Nanobody variants against a Staphylococcus MerR family regulator

The nanobody covers a largely helical surface of a MerR family transcriptional regulator from Staphylococcus. One part of this surface presents tyrosines among charged side chains. The other runs from a helix through a short loop into the next helix, exposing an arginine, leucines and glutamates.

Target sequence: MKQQFNPKDIANITGVSTRTLHYYHEIGLLIPNQVYEQGYRSYNMENLIKLQHILFLRALELTLEEIKQYFESTINEKIKYSVHVMKLF

Starting nanobody: QVQLQESGGGLVAAGGSLRLSCAASGNIRGRLAMGWYRQAPGKERELVASITYGGSADYADSVKGRFTISRDNAKNTVYLAMASLKPEDTAVYYCAAARESGRVTFEYFEAAVHYWGQGTQVTVSS

Modelled complex:
Amino acid sequence: MKQQFNPKDIANITGVSTRTLHYYHEIGLLIPNQVYEQGYRSYNMENLIKLQHILFLRALELTLEEIKQYFESTINEKIKYSVHVMKLF
Amino acid sequence: QVQLQESGGGLVAAGGSLRLSCAASGNIRGRLAMGWYRQAPGKERELVASITYGGSADYADSVKGRFTISRDNAKNTVYLAMASLKPEDTAVYYCAAARESGRVTFEYFEAAVHYWGQGTQVTVSS
């Protein structure tokens, strides 16, 4: 199993553009596992799992601000928030 | 669900003008930033114009001075007036919309998009 992914790998797996990945990094929403000299980004499996979670929340029409708030909340708050969002659908 | 419906595409001679419309309908929650993308055959989809709910517009360099984006918030409708059309403008044009909860910039508009239209063909003959 591949342990490290470049932005192109992530884009191919998820459909998210490399520009969007760059933006998620800039706003602190998804921080790559490692950033090498010259700015190359490397993502790990944990990053990919979080990205998939972000995309799920986007599909539920959350804004990026709402998603940042979701990840900053406690586990109990996350559970309540997820139940609330699911009831909207 | 929010639906975006484009209209106004077609065939036009080079140098001509065309006006695209996109109406948002359904359960619209909050304010929408809206924009127009295009995708020519064999090319990546590109943002050509965006407009905030408050009316602030931005454009790709390739269309500045020729295209004008506007909106009617009462109708949840965005327009793209295209003038001085060139064969290079031939593409499928897609309406896109994003719920605003902060600034939605032209550079990162795609990251904020929640809704996409089905597209309308614009063909500019030489």

Numbering is sequential along each chain and follows no antibody scheme. Every structure and every effect on binding described here comes from computation, and none is measured.

The starting nanobody engages mainly through its third binding loop, CDR3. Its Tyr108 and Ala111 lie against the helix bearing target Tyr23, while the backbone of residues 111 to 113 hydrogen-bonds to target Arg58. Its Arg99, His114 and Tyr115, joined by Arg29 from CDR1, gather around target Glu61. All changes are in the nanobody, and in CDR3 unless noted.

1. The first step changes arginine 99 to leucine, tyrosine 108 to serine and histidine 114 to lysine. On the target, Arg99 contacts Glu61, Thr63 and Glu66, Tyr108 contacts Arg19, Tyr23 and Glu26, and His114 contacts Arg58 and the loop from Glu61 to Thr63. The variant is predicted to bind far more weakly. No reliable model of the complex emerges, so the loss cannot be traced to any one change.

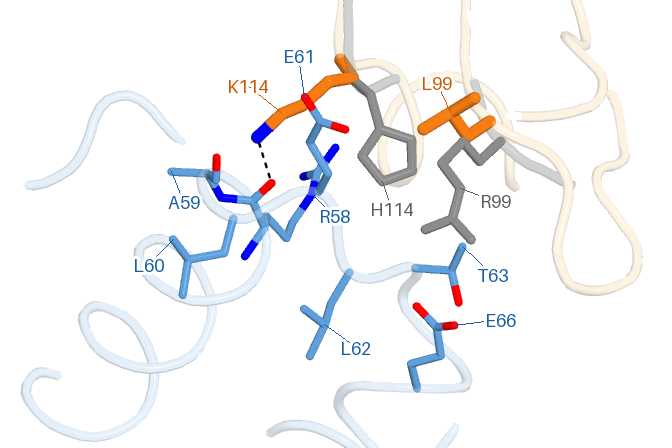
Histidine 114 to lysine and arginine 99 to leucine near target Arg58, Glu61, Thr63 and Glu66, with old side chains gray, new ones orange and target residues blue. These views use one predicted model apiece and draw its polar contacts as dashes; a bond that most other predictions lack is treated as absent in the text.

2. Alanine 112, which reaches target Arg58 only through a backbone hydrogen bond, is changed to glutamate. The result is predicted to bind more tightly and becomes the baseline. Glu112 keeps that bond, adds another to target Tyr23 and rests against target Leu64, while nanobody Arg29 gains contact with target Leu88. The longer side chain probably uses surface that alanine cannot reach.

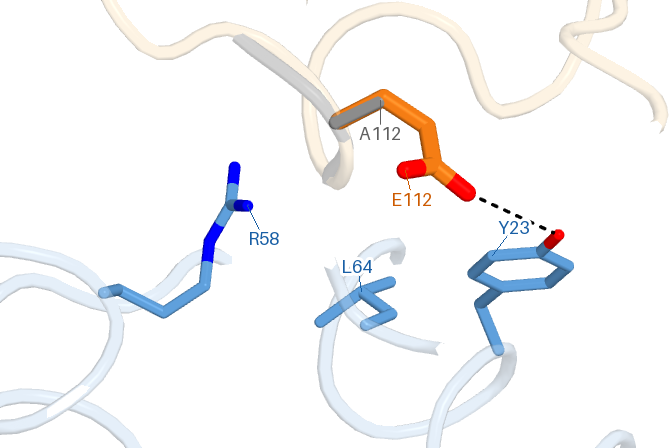
Alanine 112 to glutamate, with target Tyr23, Arg58 and Leu64.

3. This step changes histidine 114 to asparagine. The histidine lies against target Arg58, Glu61, Leu62 and Thr63, hydrogen-bonding to Arg58 and the backbone of Glu61 and Leu62. Predicted binding is weaker. Asn114 retains only the bond to the Glu61 backbone, suggesting that a small amide cannot replace the ring's combination of packing and hydrogen bonding.

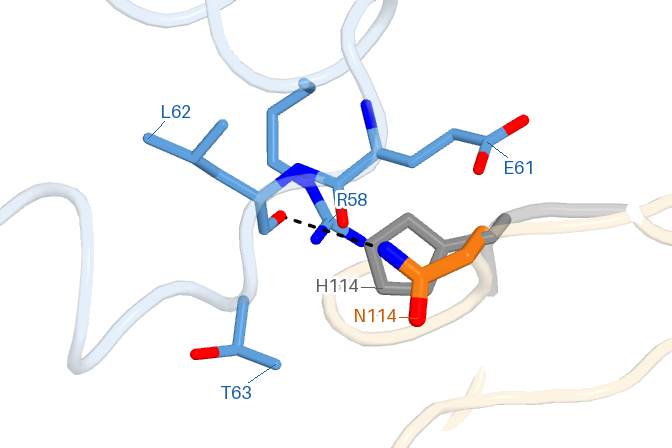
Histidine 114 to asparagine, with target Arg58, Glu61, Leu62 and Thr63.

4. Tyrosine 115, which leans on target Glu61 and hydrogen-bonds to it, is changed to lysine. This variant is predicted to bind more weakly. Despite its complementary charge, Lys115 finds no lasting contact. Nanobody Val2 gains a backbone bond to Glu61, but His114 loses its three hydrogen bonds, so part of the cost may come from unsettling that neighbor.

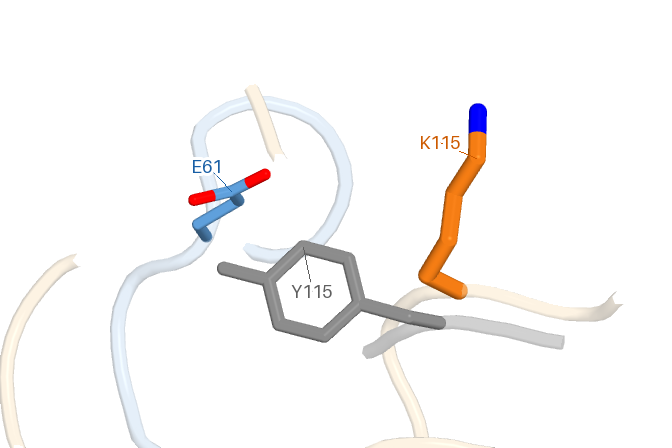
Tyrosine 115 to lysine, beside target Glu61.

5. Glutamate 112, in contact with target Tyr23, Arg58 and Leu64, is changed to threonine. The prediction is for much weaker binding. Thr112 still touches Leu64 but makes neither hydrogen bond. Nanobody Glu107, Glu110 and Ala111 gain contacts while Tyr108 and Arg29 lose some, so the short, branched side chain may shift how the loop sits.

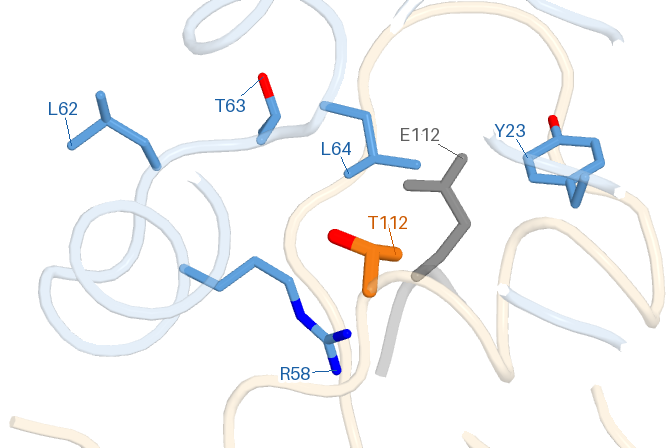
Glutamate 112 to threonine, near target Tyr23, Arg58 and Leu64.

6. Here the change is tyrosine 115 to histidine, replacing the ring that packs and hydrogen-bonds with target Glu61. The variant is predicted to bind about as tightly as the baseline, which is retained. His115 keeps the packing without the hydrogen bond, and nanobody Arg29 leaves target Leu88. The tyrosine's ring therefore seems to matter more than its hydrogen bond.

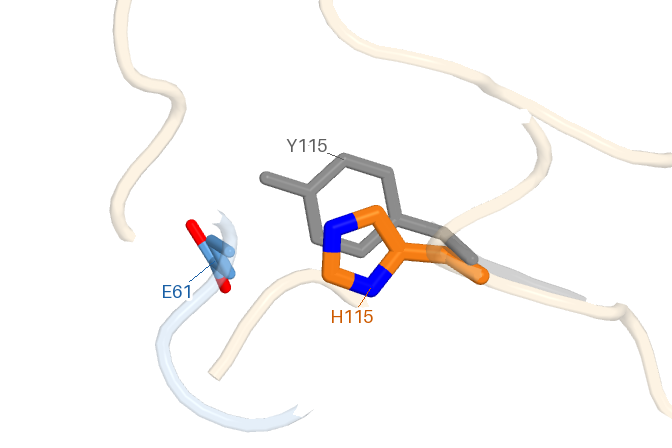
Tyrosine 115 to histidine, beside target Glu61.

7. This step combines tyrosine 108 to glutamate, glutamate 112 to phenylalanine and histidine 114 to serine. The old residues span the site, from the target's Tyr23 helix to Arg58, Leu64 and the Glu61 loop. The combination is predicted to bind far more weakly. Its placement on the target is uncertain, though losing two well-packed rings is a plausible cause.

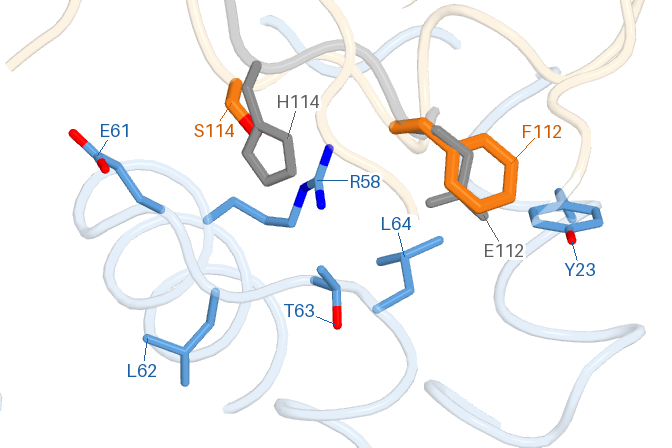
Histidine 114 to serine and glutamate 112 to phenylalanine, near target Tyr23, Arg58, Glu61 and Leu64.

8. Arginine 99 is changed to lysine. On the target, the arginine forms a salt bridge with Glu66, rests on Thr63 and hydrogen-bonds to the Glu61 backbone. With lysine, the nanobody is predicted to bind more weakly. Only the backbone bond survives, which suggests that charge alone cannot substitute for the reach and shape of arginine's guanidinium group.

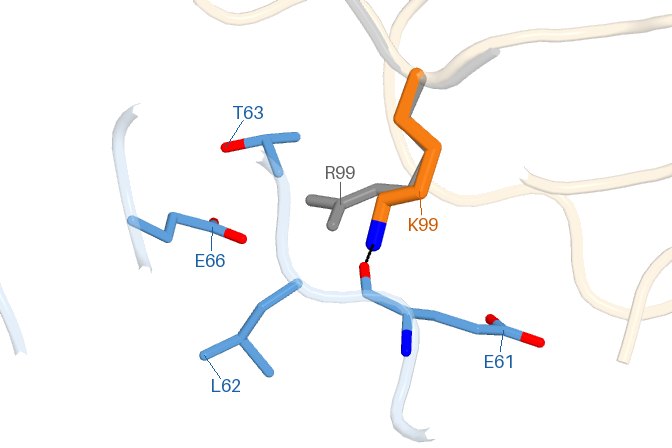
Arginine 99 to lysine, with target Glu61, Leu62, Thr63 and Glu66.

9. Tyrosine 108 is changed to valine. In the baseline it covers target Arg19, His22 and Tyr23 and hydrogen-bonds to His22 and Glu26. Binding is predicted to weaken. Val108 touches only Tyr23 and is probably too short to span this helix face. Nearby, nanobody Glu110 gains a salt bridge to target Arg19, and Ala111 loses contact with target Thr20.

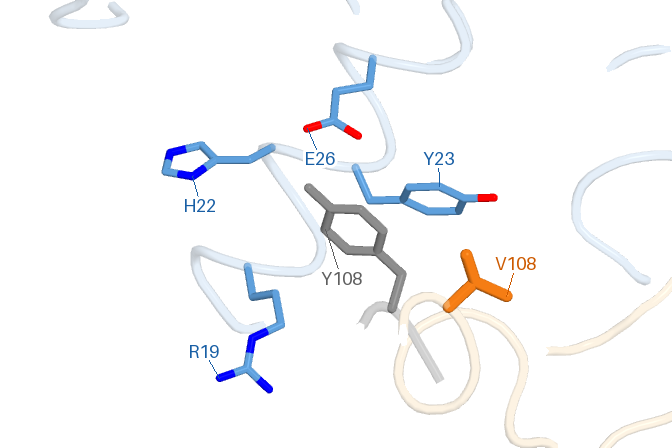
Tyrosine 108 to valine, with target Arg19, His22, Tyr23 and Glu26.

10. The changes are arginine 99 to isoleucine, tyrosine 108 to aspartate and tyrosine 115 to tryptophan. Arg99 and Tyr115 hold the target's Glu61 region, and Tyr108 its Tyr23 helix. This design is predicted to bind far more weakly. Ile99 touches only target Thr63 and Asp108 only Tyr23, whereas Trp115 preserves both Glu61 contacts. The first two are the likelier causes, although neither is isolated.

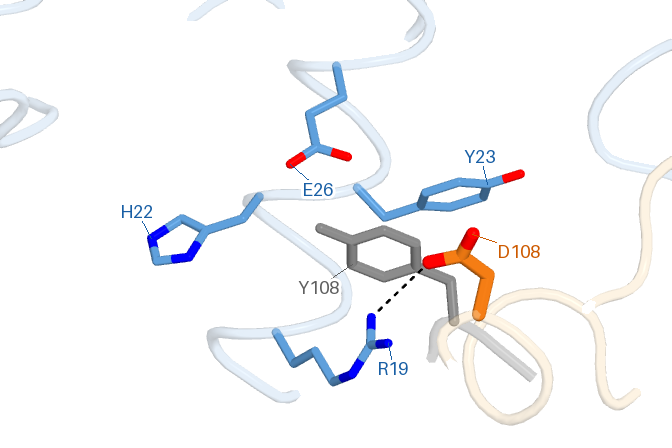
Tyrosine 108 to aspartate, with target Arg19, His22, Tyr23 and Glu26.

11. Threonine 105, which has no persistent contact with the target, is changed to proline. The variant is predicted to bind more tightly, and the baseline now carries Pro105 and Glu112. The proline settles against target Tyr23, while nanobody Ser101 loses its hydrogen bond to target Thr63. The gain may reflect the added packing, a stiffer loop or both.

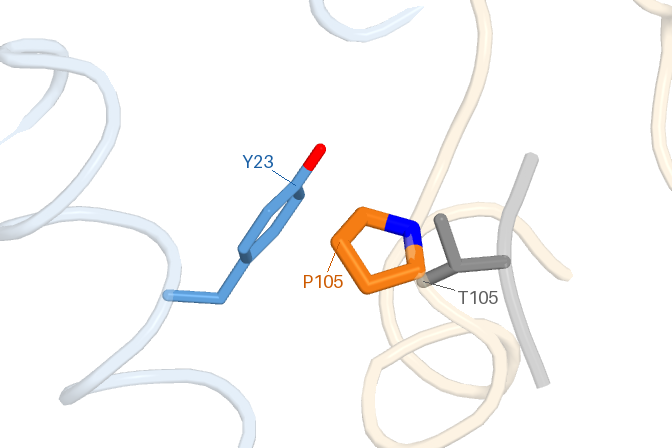
Threonine 105 to proline, beside target Tyr23.

12. This step changes arginine 99 to lysine, histidine 114 to threonine and tyrosine 115 to asparagine. All three touch target Glu61, with Arg99 also reaching Glu66 and His114 reaching Arg58. Predicted binding is far weaker. Asn115 keeps the Glu61 contacts, but Lys99 only packs against target Thr63 and Thr114 against Glu61, and Pro105 leaves target Tyr23. New contacts from the nanobody's first two residues apparently cannot compensate.

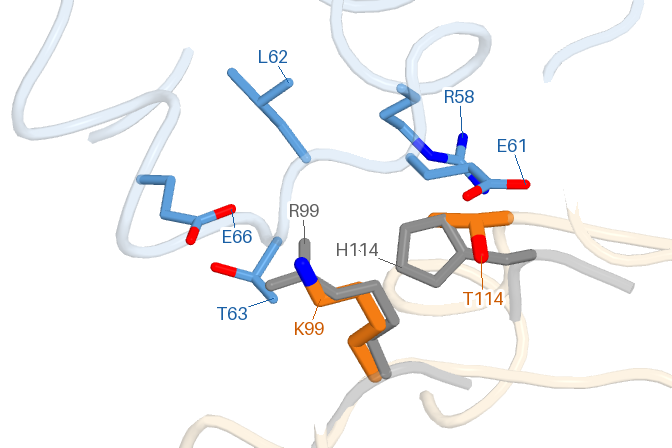
Histidine 114 to threonine and arginine 99 to lysine, near target Arg58, Glu61, Thr63 and Glu66.

13. Glycine 102 to asparagine is combined with proline 105 to isoleucine and histidine 114 to tryptophan. Gly102 has no regular target contact, Pro105 touches target Tyr23, and His114 sits against target Arg58 and the Glu61 loop. The variant is predicted to bind much more weakly. Tryptophan may be too bulky, or the glycine and proline may shape CDR3, but the model is too uncertain to tell.

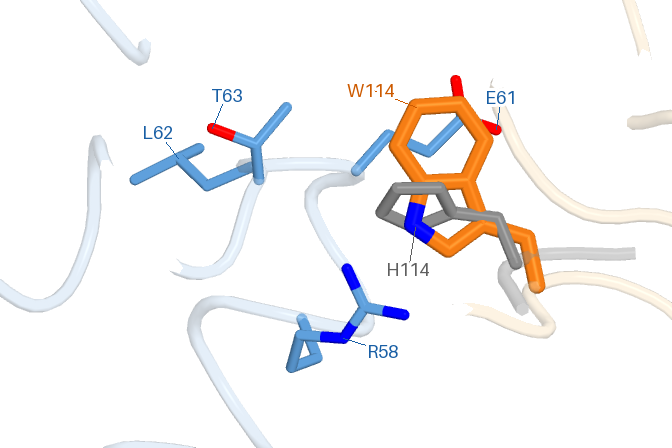
Histidine 114 to tryptophan, with target Arg58, Glu61, Leu62 and Thr63.

14. The changes are serine 101 to leucine, glutamate 107 to methionine and tyrosine 115 to histidine. Ser101 rests on target Thr63, Glu107 grazes target Arg19, and Tyr115 holds target Glu61. Far weaker binding is predicted, and the complex cannot be modelled reliably. Since His115 alone makes little difference in step 6, suspicion falls on the other two changes or the combination.

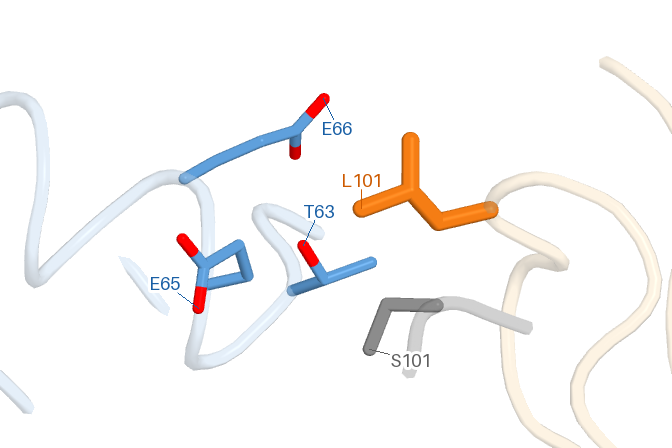
Serine 101 to leucine, with target Thr63, Glu65 and Glu66.

15. Tyrosine 108, lying across target Arg19, His22 and Tyr23 with a hydrogen bond to His22, is changed to proline. The nanobody is predicted to bind far more weakly. Pro108 has no sustained contact with the target. Besides removing the aromatic ring, proline may constrain the backbone unfavorably here.

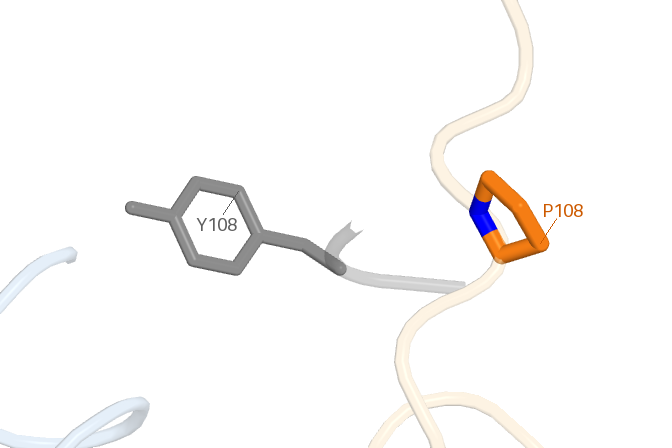
Tyrosine 108 to proline, with the old nanobody superimposed on the new pose.

16. Arginine 31, a CDR1 residue without a consistent target contact, is changed to lysine. Predicted binding is essentially unchanged, and the baseline keeps arginine. Lys31 likewise finds no stable partner, as expected for a conservative change outside the interface.

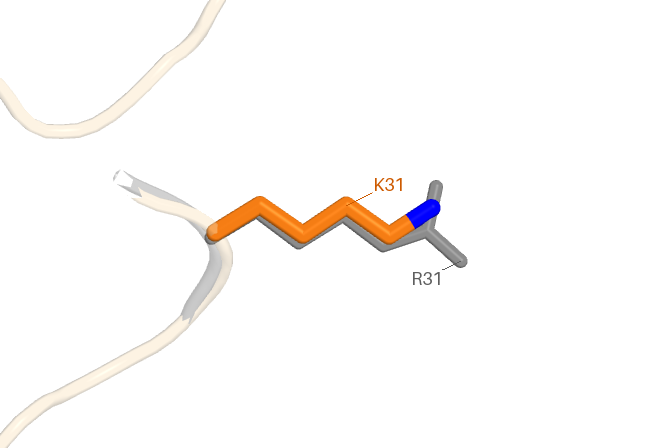
Arginine 31 to lysine, with no target residue near enough to draw.

17. This step combines arginine 31 to lysine, glutamate 112 to arginine and tyrosine 115 to arginine. Arg31 has no regular partner, Glu112 now contacts only target Arg58 and Leu64, and Tyr115 holds target Glu61. The variant is predicted to bind more tightly and becomes the baseline. Lys31 remains unengaged, Arg112 keeps only the Leu64 packing, and Arg115 forms a salt bridge with Glu61 and a hydrogen bond to the backbone of target Ala59. Nanobody Gln1 and Val2 also engage Glu61, and Arg29 bonds to the backbone of target Leu60. Tyr108 loses its hydrogen bond to target His22, and His114 its earlier contacts with target Arg58. The richer network around Glu61 plausibly explains the gain, but neither new arginine is tested alone.

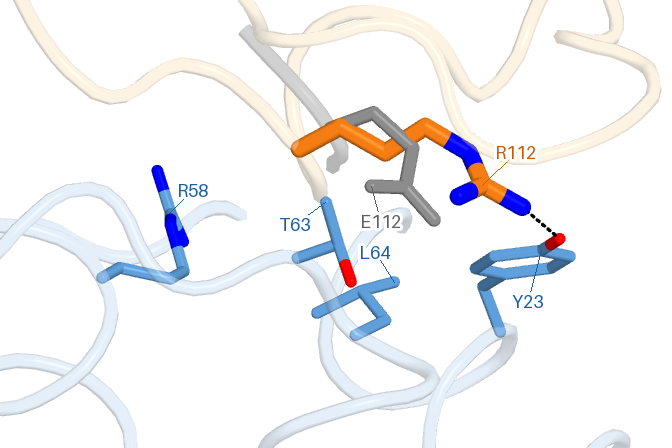
Glutamate 112 to arginine, with target Tyr23, Arg58, Thr63 and Leu64.

The design from step 17 is the best overall. It differs from the start by Lys31, Pro105, Arg112 and Arg115, has a confidently modelled interface, and is predicted to bind far more tightly than the starting nanobody.

Final nanobody: QVQLQESGGGLVAAGGSLRLSCAASGNIRGKLAMGWYRQAPGKERELVASITYGGSADYADSVKGRFTISRDNAKNTVYLAMASLKPEDTAVYYCAAARESGRVPFEYFEARVHRWGQGTQVTVSS

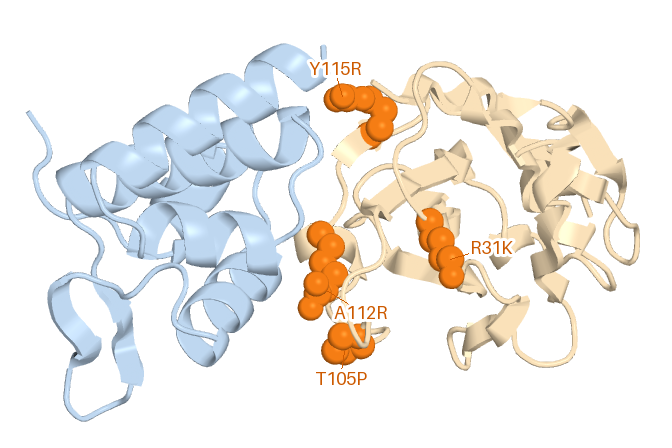
The whole final complex, with the target pale blue, the nanobody pale orange and side chains that differ from the start as orange spheres.

The predictions favor a binder that surrounds target Glu61 and hydrogen-bonds to the nearby backbone. Arginines at nanobody positions 29 and 115 pair with Glu61, Arg99 bridges to target Glu66, and His114 fits against the loop. Position 115 also accepts a tyrosine or histidine ring. On the target's Tyr23 helix, the favored residue is tyrosine at 108, with Ala111 packed alongside and the adjacent CDR3 backbone bonded to target Arg58. Proline is favored at 105, although its Tyr23 contact does not persist in the final model. At 112, long side chains of either charge lie against target Leu64, so length appears to matter more than charge. The predictions disfavor lysine at 99 or 115, threonine at 112, smaller residues at 108, and every tested design that replaces His114.